Editing a minibinder against a polymerase beta nucleotidyltransferase domain

The target was a polymerase beta nucleotidyltransferase domain-containing protein from a Deltaproteobacteria bacterium.

Target sequence: METILRKRRKILYHRHYQEALKRLAKAADFLYRKGAKEVYIFGSITDPDKFTEFSDIDLAISGIDDEKQFIIESELADILKDFEYDLLFLEEKNIRPEIIEKIKKEAILWKRS

Starting binder sequence: NERDKATILYFYYLMHKITKNYSKEEAIKLFEIVYLNSSAVASEEVAEKLYKVYKRYLKRLALLP

This is the structural model for those sequences.
Amino acid sequence: METILRKRRKILYHRHYQEALKRLAKAADFLYRKGAKEVYIFGSITDPDKFTEFSDIDLAISGIDDEKQFIIESELADILKDFEYDLLFLEEKNIRPEIIEKIKKEAILWKRS
Amino acid sequence: NERDKATILYFYYLMHKITKNYSKEEAIKLFEIVYLNSSAVASEEVAEKLYKVYKRYLKRLALLP
Repeated sequence: METILRKRRKILYHRHYQEALKRLAKAADFLYRKGAKEVYIFGSITDPDKFTEFSDIDLAISGIDDEKQFIIESELADILKDFEYDLLFLEEKNIRPEIIEKIKKEAILWKRS
Repeated sequence: NERDKATILYFYYLMHKITKNYSKEEAIKLFEIVYLNSSAVASEEVAEKLYKVYKRYLKRLALLP
């Protein structure tokens, strides 16, 4: 019983992570189409053993003009559906240093497909 | 529907403009005012989406000095 429950939880956890990656792929493709120069992921989404149904998808992007940011935000929310997310625009000059350090440590470049 | 999408997009626009034009303290107050007014006339489904946007903008504001 206990082993069966752990195996089932592992399968559900894997499915949740795979769905997050599927949505993230669509989001990154959208961001690149809108002119993003670089799309980074960081935080728990970078580690399948750490990403849970309570985790946010953490994104950082470059190359998006300020006046386009709100449109990007509205469409990205629709693409990511029920996954909570955070989006940073790397051109923002006043981001707190500890956040920048977290990005530098963890960020993985999502390759343009 | 298209009306709901426009409502949500306009809310994003307002939140963005507030972030760019007001101090952190002022933006927090304005975010709440805009959220409450927008959600009061919105359907329950749209109001839930506006709440998520409002919370996300608050969280992002905390990343700034």

Every structure and outcome here came from computational prediction, and none was measured in an experiment.

The first mutant, L9K + L64S, was computed to be about neutral, and the starting design remained the running best. In the binder's first helix, Leu9 had rested against the target's Phe70 and Ile71, while lysine reached only Ile71. In the binder's tail, Leu64 had touched the target's Glu92 and Asn94, and serine kept only Asn94. Both positions gave up contact at little apparent cost, perhaps offset by a new backbone hydrogen bond from binder Leu63 to target Arg96.

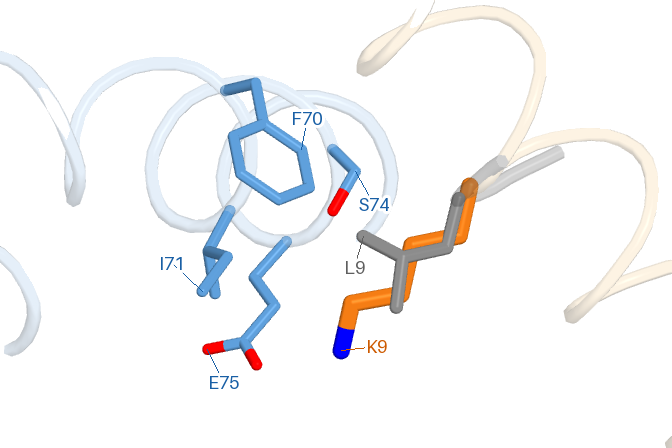
L9K beside target Phe70, Ile71, Ser74 and Glu75, with the old side chain in gray, the new one in orange and target residues in blue. The close-ups each come from a single predicted structure, whose polar contacts are dashed; the text goes by what most predictions agree on, which may be fewer bonds.

Y12F + H16F + R56K was computed to be unfavorable. In the binder's first helix, Tyr12 had covered the target's Phe70, Glu73 and Ser74, and His16 had hydrogen-bonded to the backbone of target Asp66. In the third helix, Arg56 had both leaned on and hydrogen-bonded to target Tyr85. The edits look conservative, but phenylalanine has no polar side-chain group and lysine lacks arginine's broad, flat tip. The mutant could not be placed reliably on the target, so its own contacts were unknown.

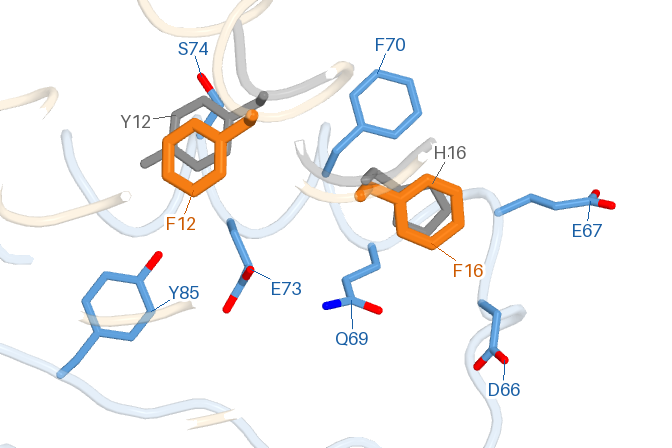
Y12F and H16F with target Asp66, Gln69, Phe70, Glu73 and Ser74.

For R56A + K59V, the computed effect was strongly unfavorable. Both edits put short, nonpolar side chains in the binder's third helix, where Arg56 had engaged the target's Tyr85 and Lys59 had formed salt bridges with the target's Asp56 and Asp86. Again no dependable bound arrangement emerged. Losing reach and positive charge beside an acidic surface was a plausible cause, though either edit could have been responsible.

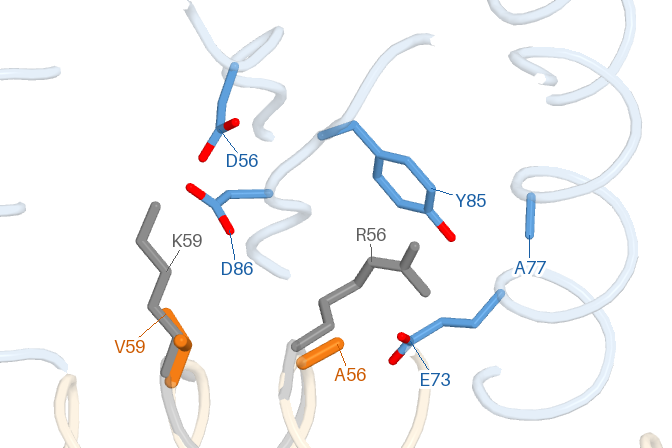
K59V and R56A with target Asp56, Glu73, Tyr85 and Asp86.

K52W + L64F was computed to be strongly favorable and became the running best. Position 52, in the binder's third helix, only grazed the target's Glu84, whether as lysine or as tryptophan. The visible change was in the tail, where Phe64 kept leucine's contacts with target Glu92 and Asn94 and also reached Ile95. A broad aromatic ring probably covered this target loop more fully, although a contribution from Trp52 could not be excluded.

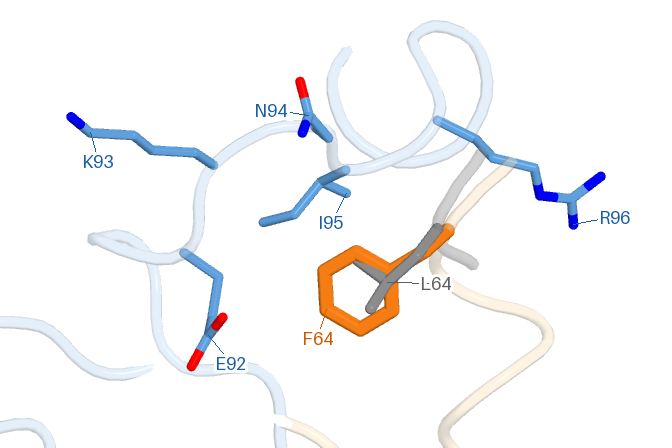
L64F against the target loop from Glu92 to Arg96.

Next came L9I + Y57T + L63A, which was computed to be unfavorable. Ile9 preserved the contacts with target Phe70 and Ile71, and Thr57 lost only tyrosine's faint touch on target Phe70 and Glu73. At the end of the binder's third helix, Ala63 kept the backbone hydrogen bond to target Arg96 but could not reach Leu88 and Ile99 as leucine had. Binder Arg56 and Arg60 also lost hydrogen bonds to the target backbone. The uncovered hydrophobic patch was a likely contributor.

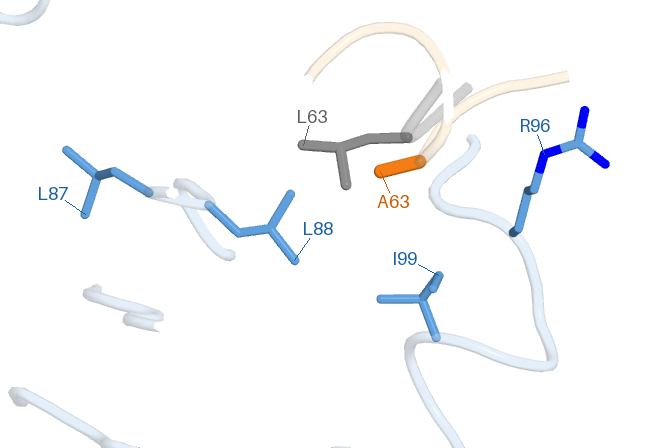
L63A near target Leu87, Leu88, Arg96 and Ile99.

Y51E + L63K + F64R was computed to make little difference, and the running best stood. Binder position 51 had no lasting contact before or after. Lys63 gave up target Leu88 but kept Ile99 and added a salt bridge to Asp86, while Arg64 merely brushed the target loop that phenylalanine had covered. Elsewhere, binder Trp52 settled against target Ala77 and Tyr85, and binder Arg60 traded its bonds to target Glu73 and Leu87 for one to Gln69. Gains and losses seemed to cancel.

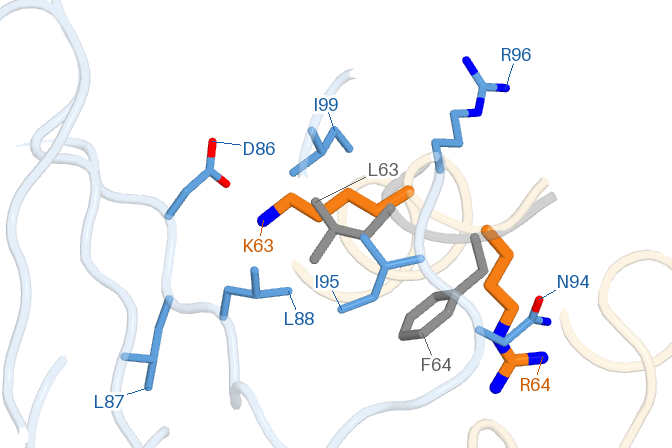
L63K and F64R with target Asp86, Leu88, Asn94, Arg96 and Ile99.

With L9Y + R56N + Y57L, the result was computed to be strongly unfavorable. The edits put a bulky ring where Leu9 had met the target's Phe70 and Ile71, shortened the residue that had lain along target Tyr85, and replaced the lightly engaged Tyr57. No trustworthy complex was predicted. This had now happened with every mutant that replaced binder Arg56, which suggested that the arginine mattered, though it was never changed alone.

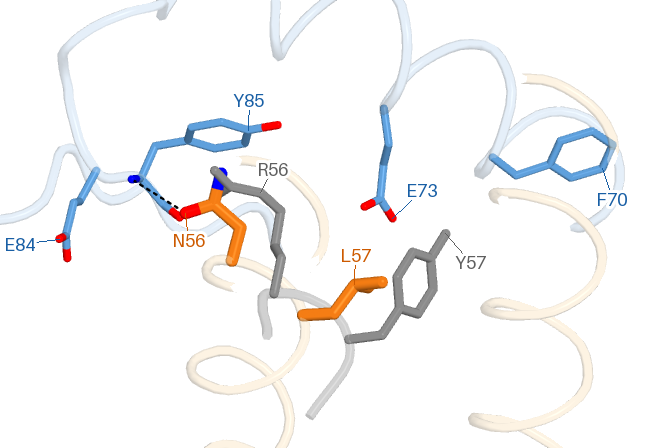
R56N and Y57L with target Phe70, Glu73, Glu84 and Tyr85.

The computed outcome of Y12H + F64Y was unfavorable. Binder His12 touched the same target residues as tyrosine had: Phe70, Glu73 and Ser74. Binder Tyr64 kept phenylalanine's contacts, hydrogen-bonded to target Glu92 and gained a backbone hydrogen bond to Arg96. The contacts therefore did not explain the decline. An added hydrogen bond need not help, since polar groups must give up water to form it.

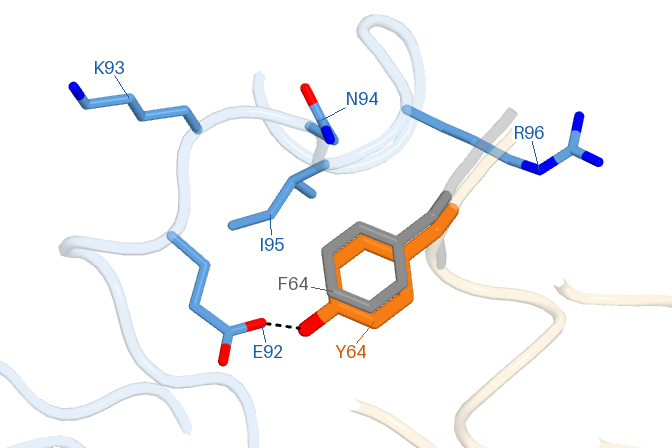
F64Y beside target Glu92, Asn94, Ile95 and Arg96.

E2K + F31A + P65V was computed to be favorable, and all three edits were carried into the new running best. Binder positions 2 and 31, in the first and second helices, made no sustained contact with the target. At the tip of the tail, Val65 kept proline's contacts with target Asn94 and Arg96 and added a backbone hydrogen bond with Asn94. Valine has the backbone NH that proline lacks, making this an attractive explanation, though not an isolated one. Binder Lys59 also gained a salt bridge to target Glu84, while binder Arg56 lost its bond to the backbone of target Tyr85.

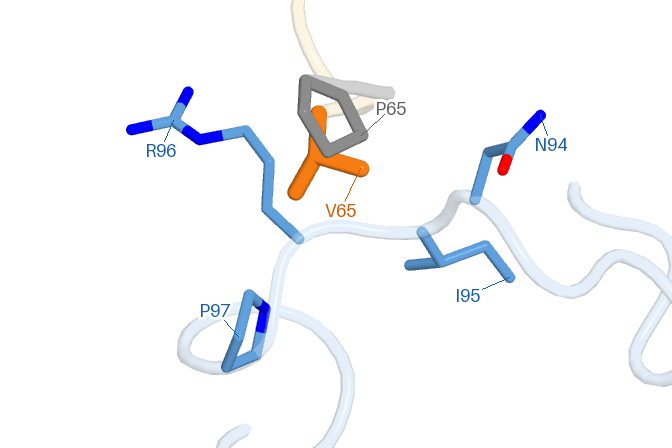
P65V with target Asn94, Ile95, Arg96 and Pro97.

N1S + F64R was computed to be unfavorable. The binder's first residue stayed clear of the target in both forms. Arg64 lost phenylalanine's contact with target Ile95 and only skimmed Glu92, Asn94 and Arg96, and binder Lys20 lost its salt bridge to target Glu92. The flexible, charged side chain appeared to be a poor substitute for a ring lying on the loop.

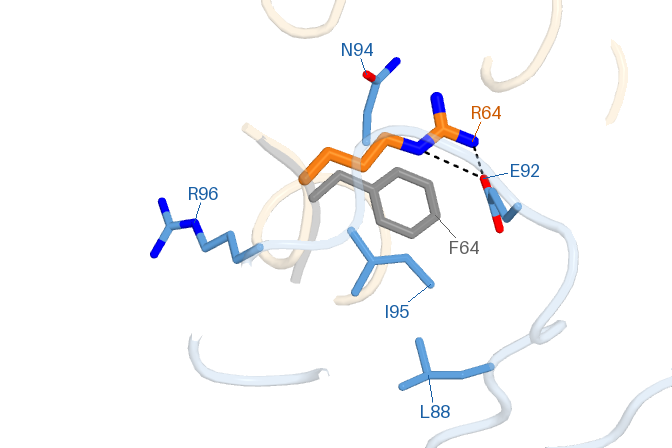
F64R near target Leu88, Glu92, Asn94, Ile95 and Arg96.

For K20Q + F64Y, the effect was computed to be unfavorable. Lys20, in the binder's first helix, had made salt bridges to the target's Asp66 and Glu92 and a hydrogen bond to Gln69. Uncharged glutamine kept only glancing contact with them. Tyr64 matched phenylalanine's contacts, so the lost charge was the more visible explanation, but tyrosine had also been part of an earlier setback.

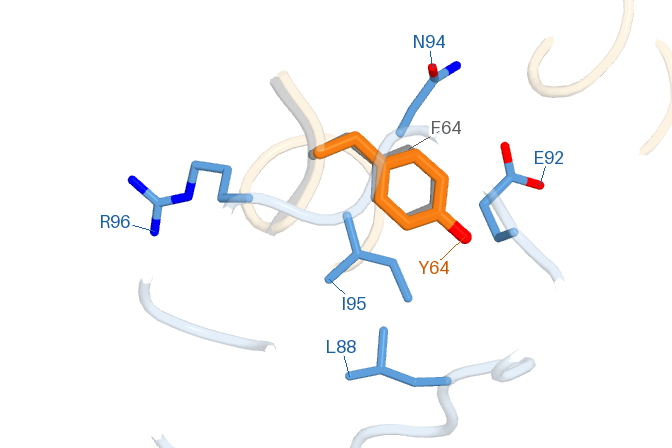
F64Y with target Leu88, Glu92, Asn94, Ile95 and Arg96.

L9S + V65T was computed to be markedly unfavorable. Binder Ser9 was too short to reach target Ile71 and hardly met Phe70. Binder Thr65 added a hydrogen bond to the backbone of target Asn94 but no longer nestled against that residue. Binder Arg56 and Lys59 also lost their bonds to target Tyr85 and Glu84, respectively. Both edits exchanged nonpolar surface for a hydroxyl, and the reduced packing may have outweighed the new bond.

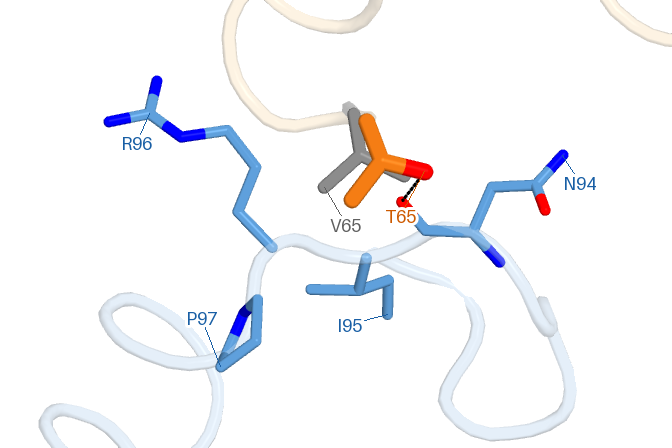
V65T with target Asn94, Ile95, Arg96 and Pro97.

The mutant W52K + L58A + F64R was computed to be unfavorable. Binder position 58 had no regular target partner. Lys52 turned tryptophan's slight contact with target Glu84 into a salt bridge, and Arg64 formed another with target Glu92. However, the ring's cover over the target loop was gone, binder Lys59 lost its own bridge to Glu84, and binder Leu63 slipped off target Leu88. The new charge pairs apparently did not repay these losses.

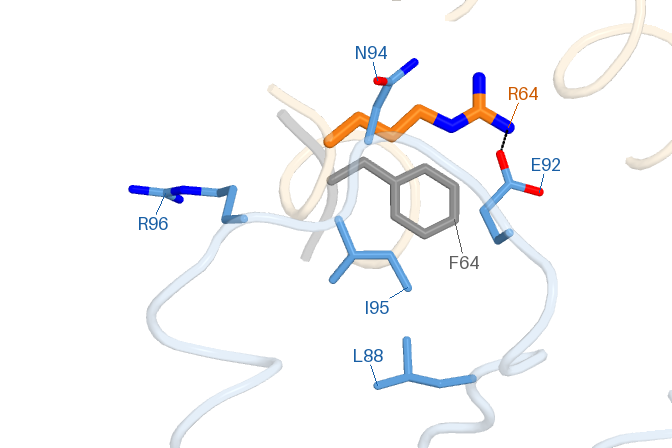
F64R among target Leu88, Glu92, Asn94, Ile95 and Arg96.

Y35F + S38I + F64R gave an unfavorable computed result. Positions 35 and 38, in the binder's second helix, did not engage the target before or after. Arg64 kept only target Asn94, and binder Lys20 and Lys59 lost their bonds to target Gln69 and Glu84, respectively. Recurring declines with different accompanying edits strengthened the inference that replacing Phe64 was costly.

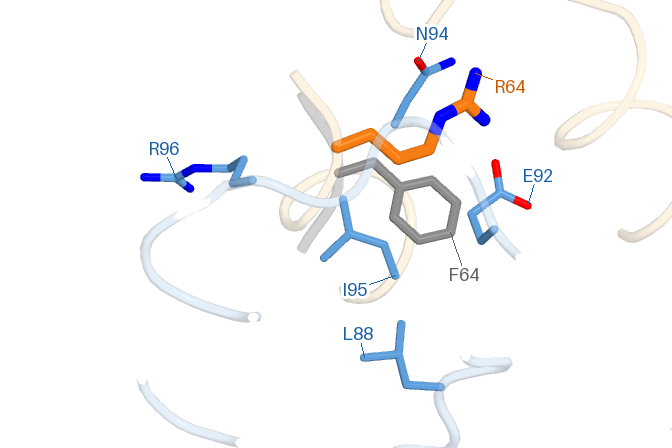
F64R alongside target Leu88, Glu92, Asn94, Ile95 and Arg96.

L63R + F64R was computed to be roughly neutral and was not carried forward. Arg64 again sat only loosely on the target loop. Binder Arg63, however, kept leucine's contacts with target Leu88 and Ile99 while adding a salt bridge to Asp86 and a hydrogen bond to the backbone of Leu87. Arginine at 64 had broken even only alongside lysine or arginine at 63. A long basic residue there may have compensated, with its carbon chain on the hydrophobic patch and its charge on the aspartate.

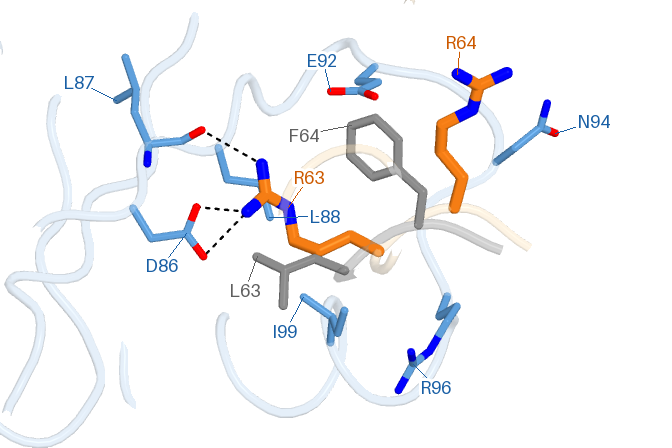
L63R and F64R with target Asp86, Leu87, Leu88, Glu92, Asn94, Arg96 and Ile99.

Y12L + V65I was computed to be unfavorable. Binder Ile65 reproduced valine's contacts with target Asn94 and Arg96, including the backbone hydrogen bond. Binder Leu12 still met target Glu73 and Ser74 but lost Phe70, and a new salt bridge from binder Arg56 to target Glu73 did not rescue the mutant. Losing contact between aromatic rings was a reasonable suspect, though the earlier histidine mutant had kept Phe70 and still declined.

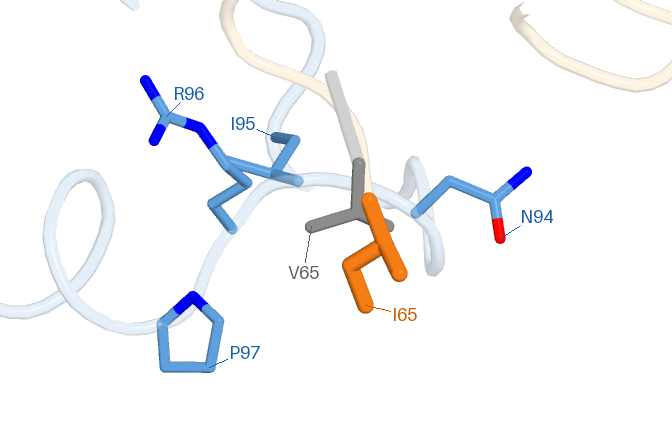
V65I with target Asn94, Ile95, Arg96 and Pro97.

The pair K59S + A62L was computed to be favorable and joined the running best. Both sites lay in the binder's third helix. Ser59 gave up lysine's salt bridges to the target's Asp56, Glu84 and Asp86, retaining only a light touch on Asp86. Leu62 made the same backbone hydrogen bond to target Arg96 as alanine, and binder Arg56 lost its hydrogen bond to target Tyr85. These contacts did not account for the gain. Lys59 was evidently dispensable in this setting, which pointed toward Arg56 as the costlier loss in R56A + K59V.

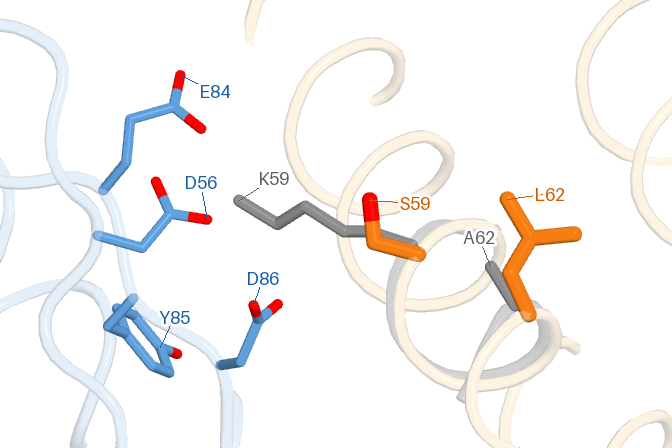
K59S and A62L with target Asp56, Glu84, Tyr85 and Asp86.

For L9M + V65A, the effect was computed to be strongly unfavorable. Binder Met9 kept target Phe70 and Ile71 and extended to Ser74. Binder Ala65 retained the backbone hydrogen bond with target Asn94 but lost valine's side-chain contacts with Asn94 and Arg96. This suggested that the tail needed some bulk as well as its backbone bond, although a poorer fit of methionine could not be ruled out.

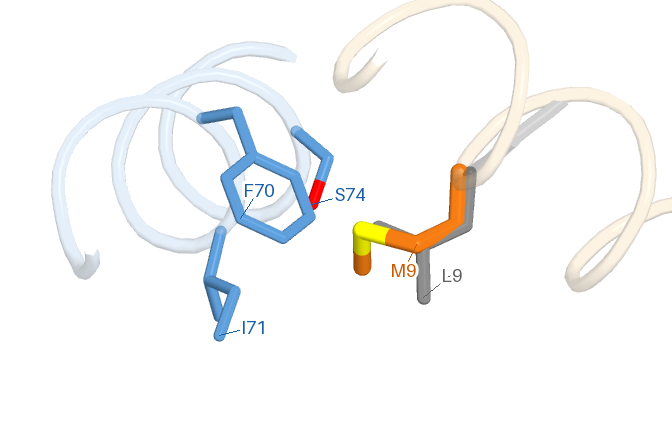
L9M beside target Phe70, Ile71 and Ser74.

The best design overall carried E2K + F31A + K52W + K59S + A62L + L64F + P65V. It was computed to be far more favorable than the start, and its interface was predicted with confidence.

Final binder sequence: NKRDKATILYFYYLMHKITKNYSKEEAIKLAEIVYLNSSAVASEEVAEKLYWVYKRYLSRLLLFV

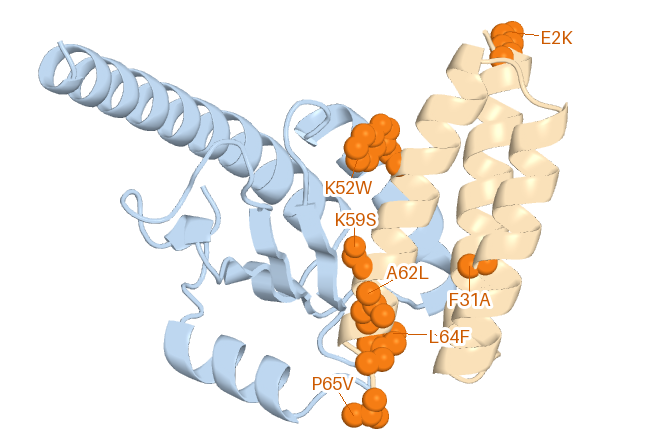
The whole final complex, with the target in pale blue, the binder in pale orange and side chains that differ from the start as orange spheres.

The predictions favored a binder whose first helix covered the target's Phe70 with Leu9, Tyr12, Tyr13 and His16, while a positive Lys20 paired with target Asp66 and Glu92. No mutant that altered Leu9, Tyr12, His16 or Lys20 improved, although one with lysine at 9 was tolerated. In the binder's third helix, they favored keeping Arg56 along target Tyr85. Binder Arg60, never edited, linked target Glu73 and the backbone of Leu87. Binder position 63 suited a side chain long enough to reach target Ile99 and ideally Leu88, either leucine or possibly a basic residue that also reached Asp86. Trp52, Ser59 and Leu62 arrived in favorable mutants, with their individual roles unresolved.

In the binder's tail, the predictions favored phenylalanine at 64 over the target's Glu92, Asn94 and Ile95, and valine at 65 for both side-chain contact and a backbone bond with Asn94. They argued against replacing Arg56, shrinking positions 63 or 65 to alanine, and putting arginine or tyrosine at 64. Because edits always came in groups, these preferences remained inferences, but trading close nonpolar contact for extra salt bridges or hydrogen bonds repeatedly failed to improve predicted binding.